User: The target is a DUF2283 domain-containing protein from Bacillaceae: MDARITYDTDAKLAYLYLFPASASYQIQETEELEVNPSLLLDIDSEGRIVGIELFGMLAEKIAPLSGAEHIYTMHDEMFSFYLSSQEVHATFVFNGIKFCFADADYQDFVGFDVIDSNLYERQLLMQLVKP

The starting minibinder is: RAALNIDRPEARAKAREMGAAFDEGGIEAGRRLLQSIEDPDLRVYMEHLYLNLRRIWLEEHAQ

In silico complex, binder last:
């Protein structure tokens, strides 16, 4: 039983794991999301985003979900994570993930859609689908 | 894009130290901790954290 969303009250940081704890991968690099440096991406050797670290106001926004063991909803075979029901106003695609924001300046992150089904294997993501 | 090679358990432990530094000594304590980090990749990671915590601190003390 492994949380996929964690929040550290001392550091005011949140972390979102995109894969189940049983998944095997090695982080090759860590990068800021181009449009919002408060989202820091851990990327494996295959170019998959395996984890997202959230800083500042975004960490506070996701914090109520801390402890969640299942994070995805699935519609029409697409896996999505949303931390807010706010209307999506802007998106930014990076490494097969469509990052969604409630504002045109990419400040108010609300979730993401997994859009590359070849890069992000269904059998891995299905393990994290909400009951 | 700037790639970082960091050890995640070490980074998490250091991040907790940074939060404690801000709680106990504010921005000055956070800056001293940042300056003490020798590993360049860890320092870049910790700079991101420092800047975010500094912004939060300033907003909380902007009265």
């Amino acid at each position: 039983m492994d949380a996929r969303i964690t929040y550290d009250t001392d550091a005011k940081l949140a972390y979102l794991y995109l894969f189940p704890a049983s998944a095997s991968y090695q982080i090759q690099e860590t990068e800021e999301l181009e449009v919002n440096p408060s989202l820091l991406l851990d990327i494996d050797s295959e170019g998959r985003i395996v984890g997202i670290e959230l800083f500042g106001m975004l960490a506070e926004k996701i914090a109520p979900l801390s402890g969640a063991e299942h994070i995805y909803t699935m519609h029409d075979e697409m896996f999505s994570f949303y931390l807010s029901s706010q209307e999506v106003h802007a998106t930014f695609v990076f490494n097969g993930i469509k990052f969604c924001f409630a504002d045109a300046d990419y400040q108010d992150f609300v979730g993401f859609d997994v859009i590359d089904s070849n890069l992000y294997e269904r059998q891995l993501l299905m393990q994290l689908v909400k009951p | 894009r700037a790639a970082l090679n960091i050890d995640r358990p070490e980074a998490r432990a250091k991040a907790r130290e940074m939060g404690a530094a801000f709680d106990e000594g504010g921005i000055e304590a956070g800056r001293r901790l940042l300056q003490s980090i020798e590993d360049p990749d860890l320092r870049v990671y910790m700079e991101h954290l420092y800047l975010n915590l500094r912004r939060i601190w300033l907003e909380e003390h902007a009265q």

How does it sit on the target?

Advisor: All structures and outcomes here are computed, not measured, so real binding may differ. A short binder strand lies along target Glu29 to Glu31, with a backbone hydrogen bond from its Leu4 to target Thr30. On the binder's first helix, Arg8 forms salt bridges with target Asp42 and Glu53, and Arg16 with target Asp8. On its third helix, Tyr45, His48, Leu49 and Asn52 gather around target Phe55.

User: What's the binding outcome of changing binder Leu49 to Trp?

Advisor: A predicted reduction. Leu49 rests against target Leu13 and Phe55, and with tryptophan the binder cannot be placed reliably. The double ring may be too bulky for this hydrophobic patch.

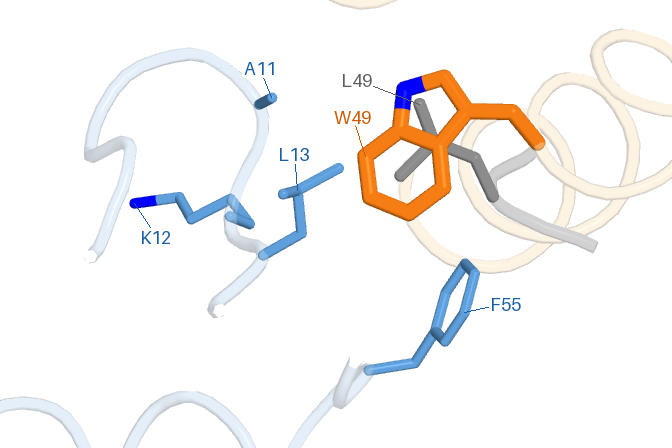
Leu49 to Trp near target Leu13 and Phe55, with the old side chain gray, the new one orange and target residues blue. These views use one predicted model apiece and draw its polar contacts as dashes; only those that persist from model to model count as bonds in the text.

User: Should Arg12 to Tyr with Arg55 to Leu be considered a downgrade?

Advisor: Yes, a predicted downgrade. Binder Arg12 hydrogen-bonds to target Tyr17, while binder Arg55 has no lasting partner. The variant's position is uncertain. Losing two positive charges may hurt against this acidic surface, but the edits cannot be judged separately.

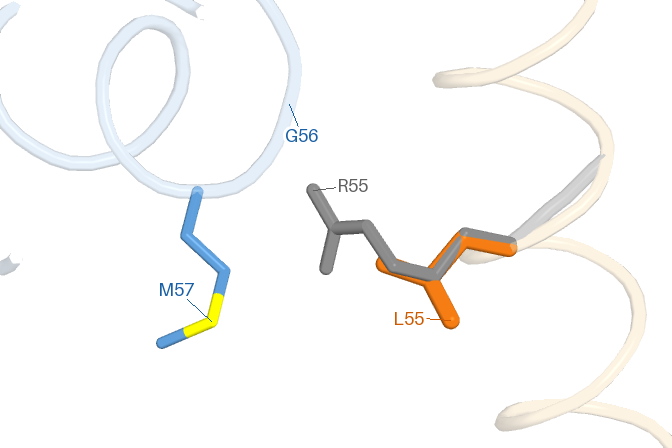
Arg55 to Leu, overlaid on the earlier pose near target Gly56 and Met57.

User: Would Ala2 to Arg with Ala3 to Lys make a stronger or weaker candidate?

Advisor: Much stronger, by prediction, and it becomes the working design. On the binder strand, Ala3 touches target Glu29, whereas Lys3 also reaches Glu31. Arg2, like the alanine, only grazes the target. Binder Ile6 and Ile56 gain contacts with target Thr30 and Lys12 respectively, while Arg1 leaves target Phe94. The pair probably helps by setting positive charge beside a run of glutamates.

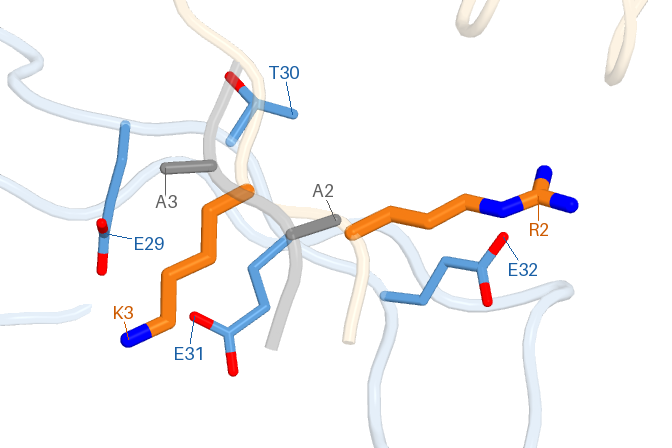
Ala2 to Arg and Ala3 to Lys beside target Glu29 through Glu32.

User: What does Arg8 to Gly do to binding?

Advisor: A large reduction is predicted. Glycine has no side chain to bridge target Asp42 and Glu53, and no dependable pose emerges. It may also loosen the binder's first helix.

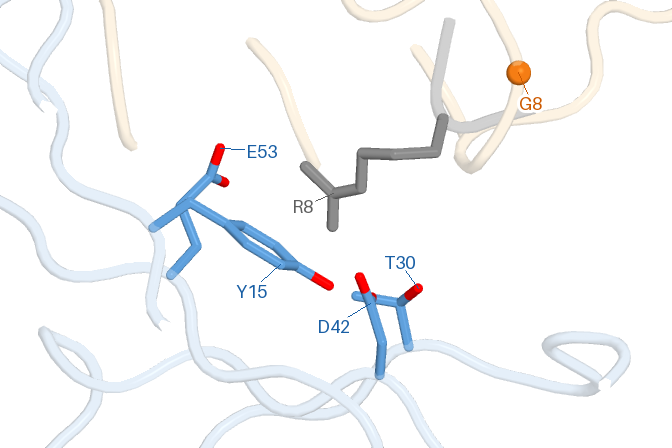
Arg8 to Gly, overlaid on the earlier pose near target Asp42 and Glu53.

User: Is Asn52 to Phe with Ile56 to Ala a downgrade from the working design?

Advisor: Yes, a large one as modelled. These third-helix residues lie against target Phe55 and Lys12 respectively, and the variant has no clear placement. Crowding at the first position or lost packing at the second could be responsible.

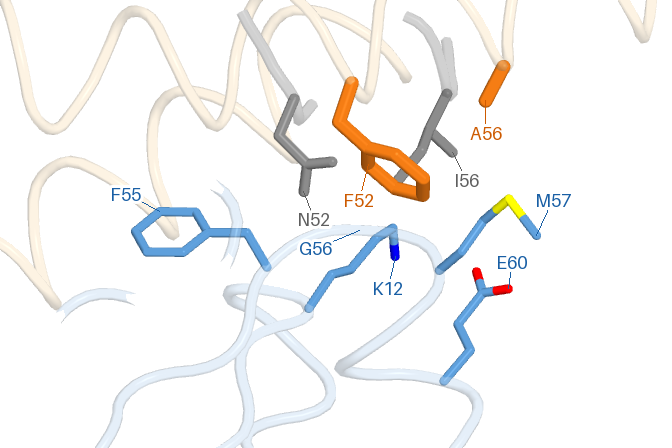
Asn52 to Phe and Ile56 to Ala near target Lys12, Phe55 and Gly56.

User: Would Arg2 to Leu with Lys3 to Phe be stronger or weaker?

Advisor: Much weaker, the prediction suggests. Binder Lys3 lies against target Glu29 and Glu31, with Arg2 brushing the same stretch. Hydrophobic replacements offer those acids no opposite charge, which may explain why the pose becomes unreliable.

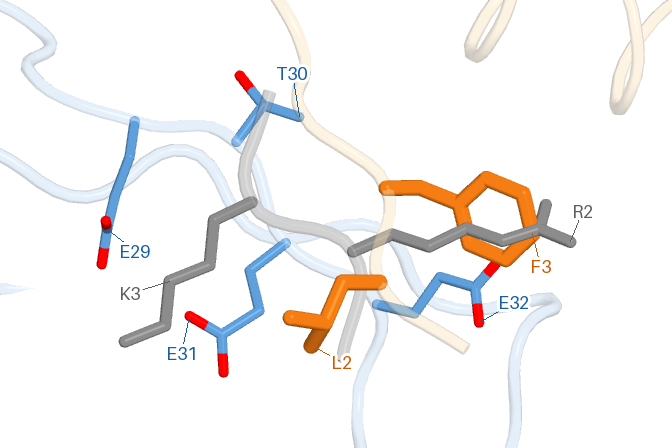
Arg2 to Leu and Lys3 to Phe, overlaid on the earlier pose beside target Glu29 through Glu32.

User: What's the outcome of Arg16 to Val with His48 to Arg?

Advisor: A large predicted reduction. Valine cannot keep Arg16's salt bridge to target Asp8, and arginine replaces a ring resting on target Phe55. No trustworthy pose shows which matters more.

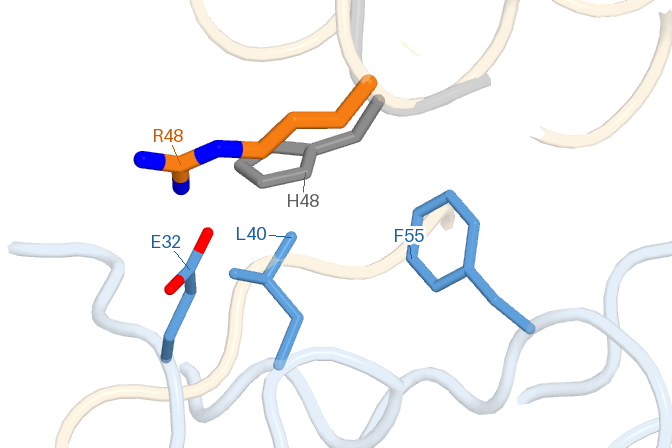
His48 to Arg, overlaid on the earlier pose near target Glu32, Leu40 and Phe55.

User: Does Arg8 to Met with Asn52 to Arg count as a downgrade?

Advisor: Yes, a steep one is expected. Methionine is long but lacks the charge to pair with target Asp42 and Glu53. The second edit puts a larger, charged residue by target Phe55 and may contribute too. Where this variant sits is unclear.

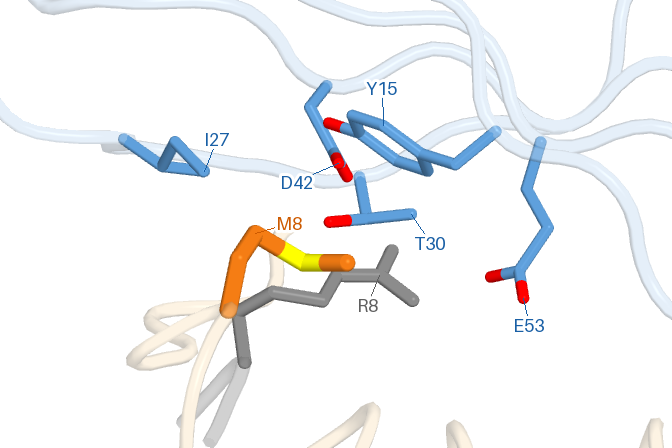
Arg8 to Met near target Tyr15, Asp42 and Glu53.

User: Is Asp23 to Pro with Leu53 to Lys a stronger or weaker candidate?

Advisor: Far weaker, as computed. Proline removes a like-charge encounter with target Asp10 but may disrupt the binder's first helix. Leu53 leans on target Lys12, which a lysine could repel. Without a reliable pose, both explanations are tentative.

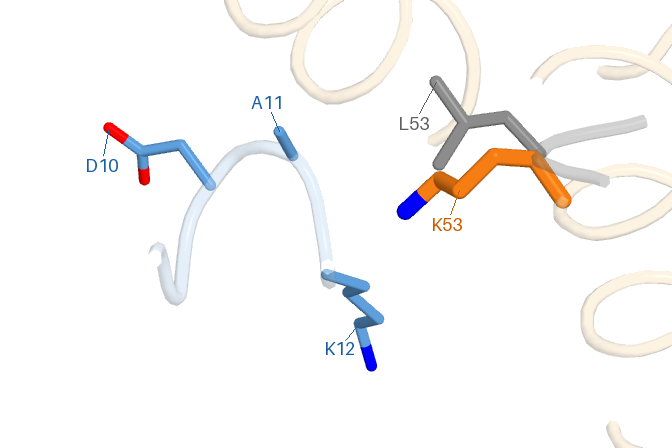
Leu53 to Lys near target Asp10, Ala11 and Lys12.

User: And the binding outcome of Leu53 to Met alone?

Advisor: A large modelled reduction. Methionine touches target Ala11 instead of Lys12, and binder Ile56 also loses that lysine. Binder Arg1 and Tyr45 gain contacts with target Phe94 and Phe55 respectively. Looser packing around target Lys12 may matter, though it hardly explains so large a drop.

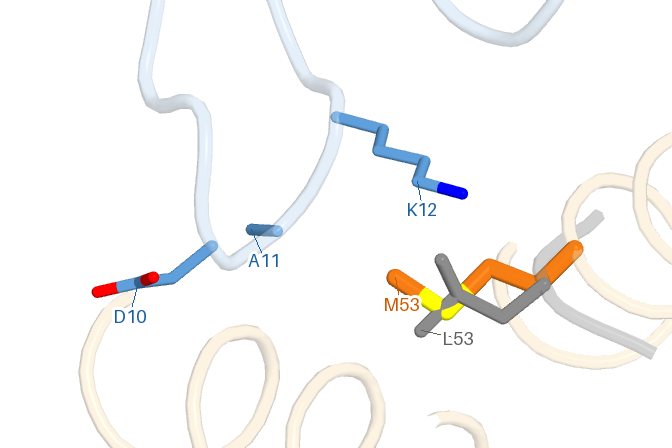
Leu53 to Met near target Asp10, Ala11 and Lys12.

User: Should Lys3 to Met with Leu4 to Phe be considered a downgrade?

Advisor: Yes, a major predicted downgrade. The binder shifts: its Met3 lies along target Ile27 to Thr30, and Phe4 only skims Thr30, where Leu4 makes a backbone hydrogen bond. Binder Asn5 and Ile6 find target Tyr15, but Arg8 loses both salt bridges. The strand seems to help position that arginine.

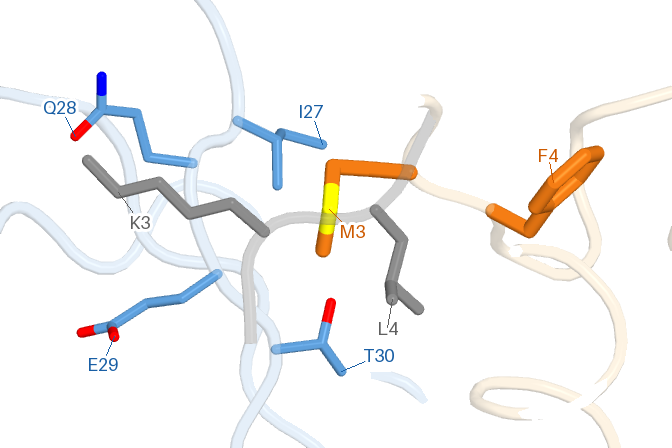
Lys3 to Met and Leu4 to Phe beside target Ile27 through Thr30, with the old binder overlaid on the new pose.

User: Would Arg8 to Tyr with Leu49 to Ile be stronger or weaker?

Advisor: Much weaker in the prediction. Binder Tyr8 trades the salt bridges for a hydrogen bond to target Tyr15 and packing against Tyr15, Tyr17 and Ile27. Ile49 keeps target Phe55 but exchanges Leu13 for Glu53. The binder slides, and its Leu4 bonds to target Gln28 instead of Thr30. The new contacts apparently cannot repay the losses.

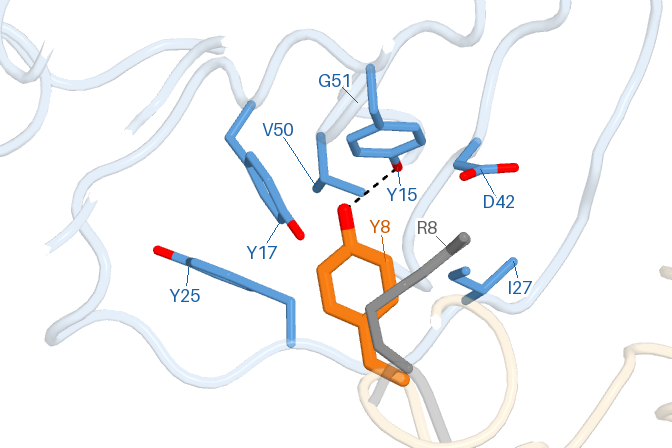
Arg8 to Tyr near target Tyr15, Tyr17 and Ile27, with the old binder overlaid on the new pose.

User: What's the binding outcome of Leu53 to Phe?

Advisor: A large predicted reduction. The ring keeps target Lys12 and adds Ala11, while binder Ile56 loses that lysine. Binder Arg12 swaps its bond to target Tyr17 for a salt bridge with target Glu53, and Arg2 gains a backbone bond to target Glu32. These mixed changes don't explain the drop.

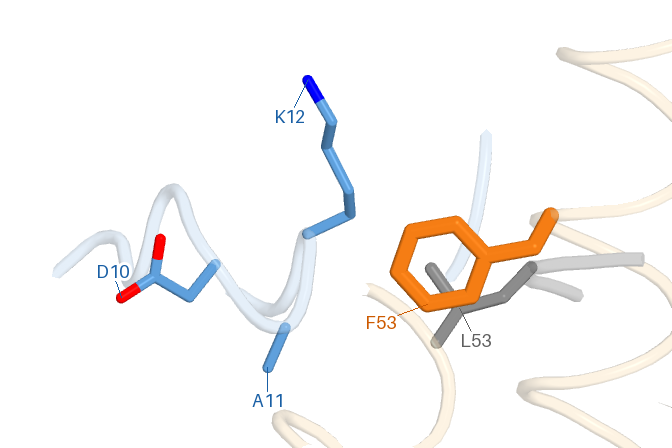
Leu53 to Phe near target Asp10, Ala11 and Lys12.

User: Is Val44 to His with His48 to Lys a downgrade?

Advisor: No, a predicted upgrade, and both edits join the working design. Val44 has no stable target contact, whereas His44 hydrogen-bonds to target Glu32. Lys48 stays against target Phe55, adding a salt bridge to Glu32 and a hydrogen bond to the Pro37 backbone. Binder Arg2 also bonds to the Glu32 backbone, though Lys3 loses its packing against target Glu29. Engaging Glu32 plausibly helps, but this round isolates neither edit.

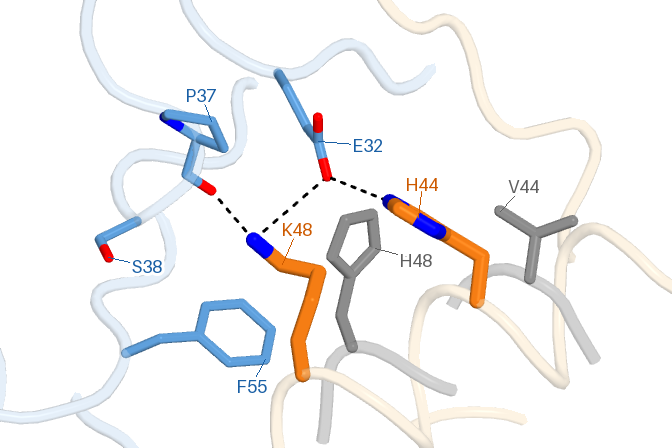
Val44 to His and His48 to Lys near target Glu32, Pro37 and Phe55.

User: Would Arg12 to Lys make a stronger or weaker candidate?

Advisor: Neither; it is predicted to be about equivalent, so the working design keeps Arg12. Both side chains rest against target Tyr15, and their shared positive charge and long stems probably suit it similarly.

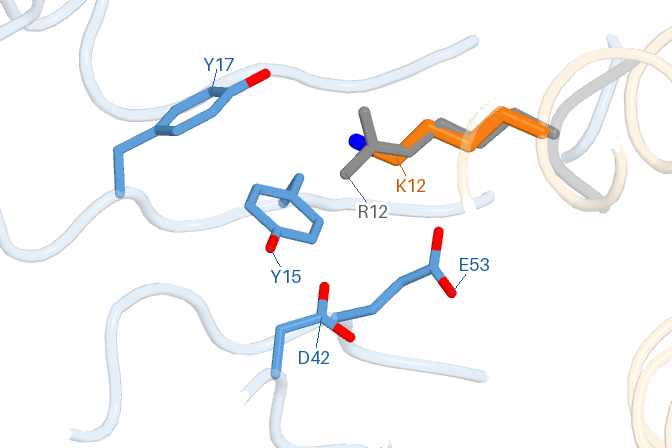
Arg12 to Lys near target Tyr15, Tyr17 and Glu53.

User: What's the outcome of Arg8 to Ala with Arg16 to Phe?

Advisor: A large expected reduction in binding. The edits remove the side chains bridging target Asp42, Glu53 and Asp8, along with Arg8's reach to target Ile27 and Thr30. No convincing pose remains, plausibly because two charged anchors go at once.

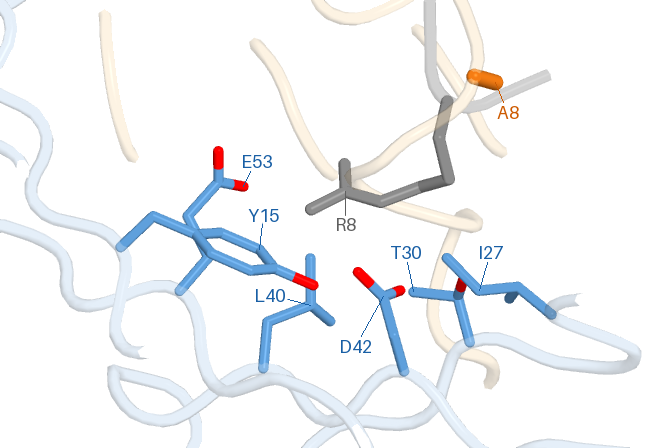
Arg8 to Ala, overlaid on the earlier pose near target Thr30, Asp42 and Glu53.

User: Does Arg8 to His with Gly19 to Lys count as a downgrade?

Advisor: Yes, a large one by prediction. The binder sits differently, and its His8 has no steady partner in place of the salt bridges. Lys19 lies against target Ala11 and Lys12, whereas glycine only grazes target Asp10. Histidine, shorter and mostly neutral, is probably a poor substitute, though Lys19 may share the blame.

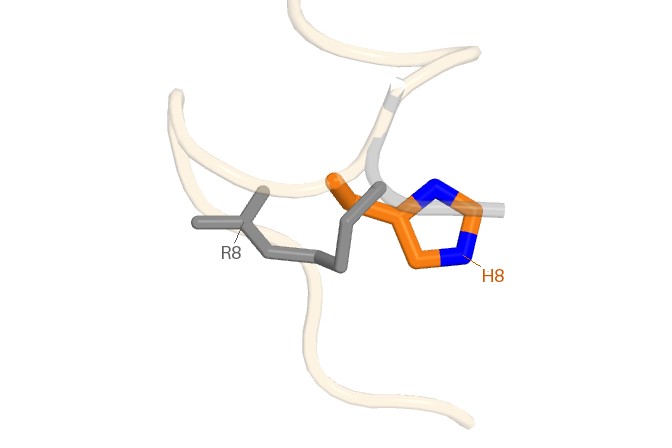
Arg8 to His, with the old binder overlaid on the new pose and no target residue near enough to draw.

User: Would Leu53 to Phe be stronger or weaker on the current working design?

Advisor: Stronger, as predicted, and it is kept. Both leucine and phenylalanine touch target Ala11 and Lys12. Binder Arg12 moves from target Tyr15 to Leu13 and bridges Asp8, while binder Arg8 adds packing against target Glu53. Binder Asp23 no longer sits close to target Asp10. The same edit fares much worse without His44 and Lys48, so its value seems to depend on them, although the local contacts don't show why.

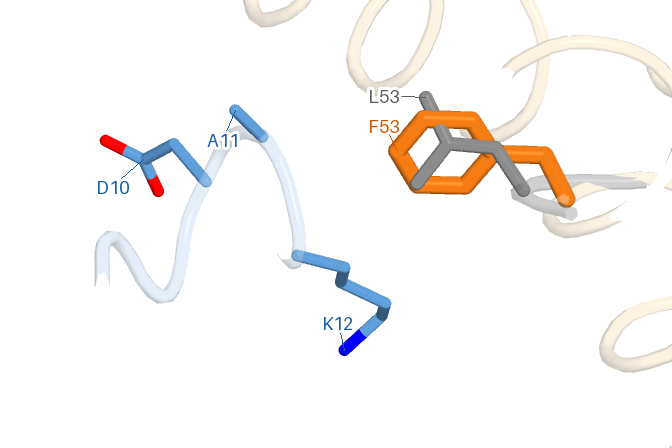
Leu53 to Phe beside target Asp10, Ala11 and Lys12.

User: Which design is best overall?

Advisor: The one carrying Ala2 to Arg, Ala3 to Lys, Val44 to His, His48 to Lys and Leu53 to Phe. It ranks far above the start, with a confidently predicted interface.

Its sequence is: RRKLNIDRPEARAKAREMGAAFDEGGIEAGRRLLQSIEDPDLRHYMEKLYLNFRRIWLEEHAQ

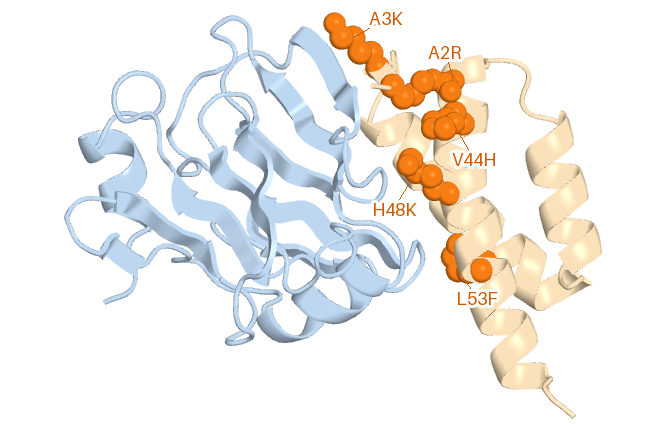
The whole final complex, with the target pale blue, the binder pale orange and side chains that differ from the start as orange spheres.

User: What does this target want from a binder?

Advisor: The predictions favor positive charges around a small hydrophobic patch. On the first helix, that means Arg8 against target Asp42 and Glu53, Arg16 against target Asp8, and arginine or lysine at position 12. On the strand, they favor Arg2 and Lys3 together beside the target's glutamates, with Leu4 backbone-bonded to target Thr30.

On the third helix, they favor Tyr45 and Leu49 against target Phe55, and the His44 and Lys48 pair at target Glu32. Binder Phe53 is favored only with that pair present.

They argue against replacing binder Arg8, since every variant lacking it fares far worse. They also disfavor the paired hydrophobic substitutions in the strand, tryptophan at position 49 and, in the background tried, methionine at position 53.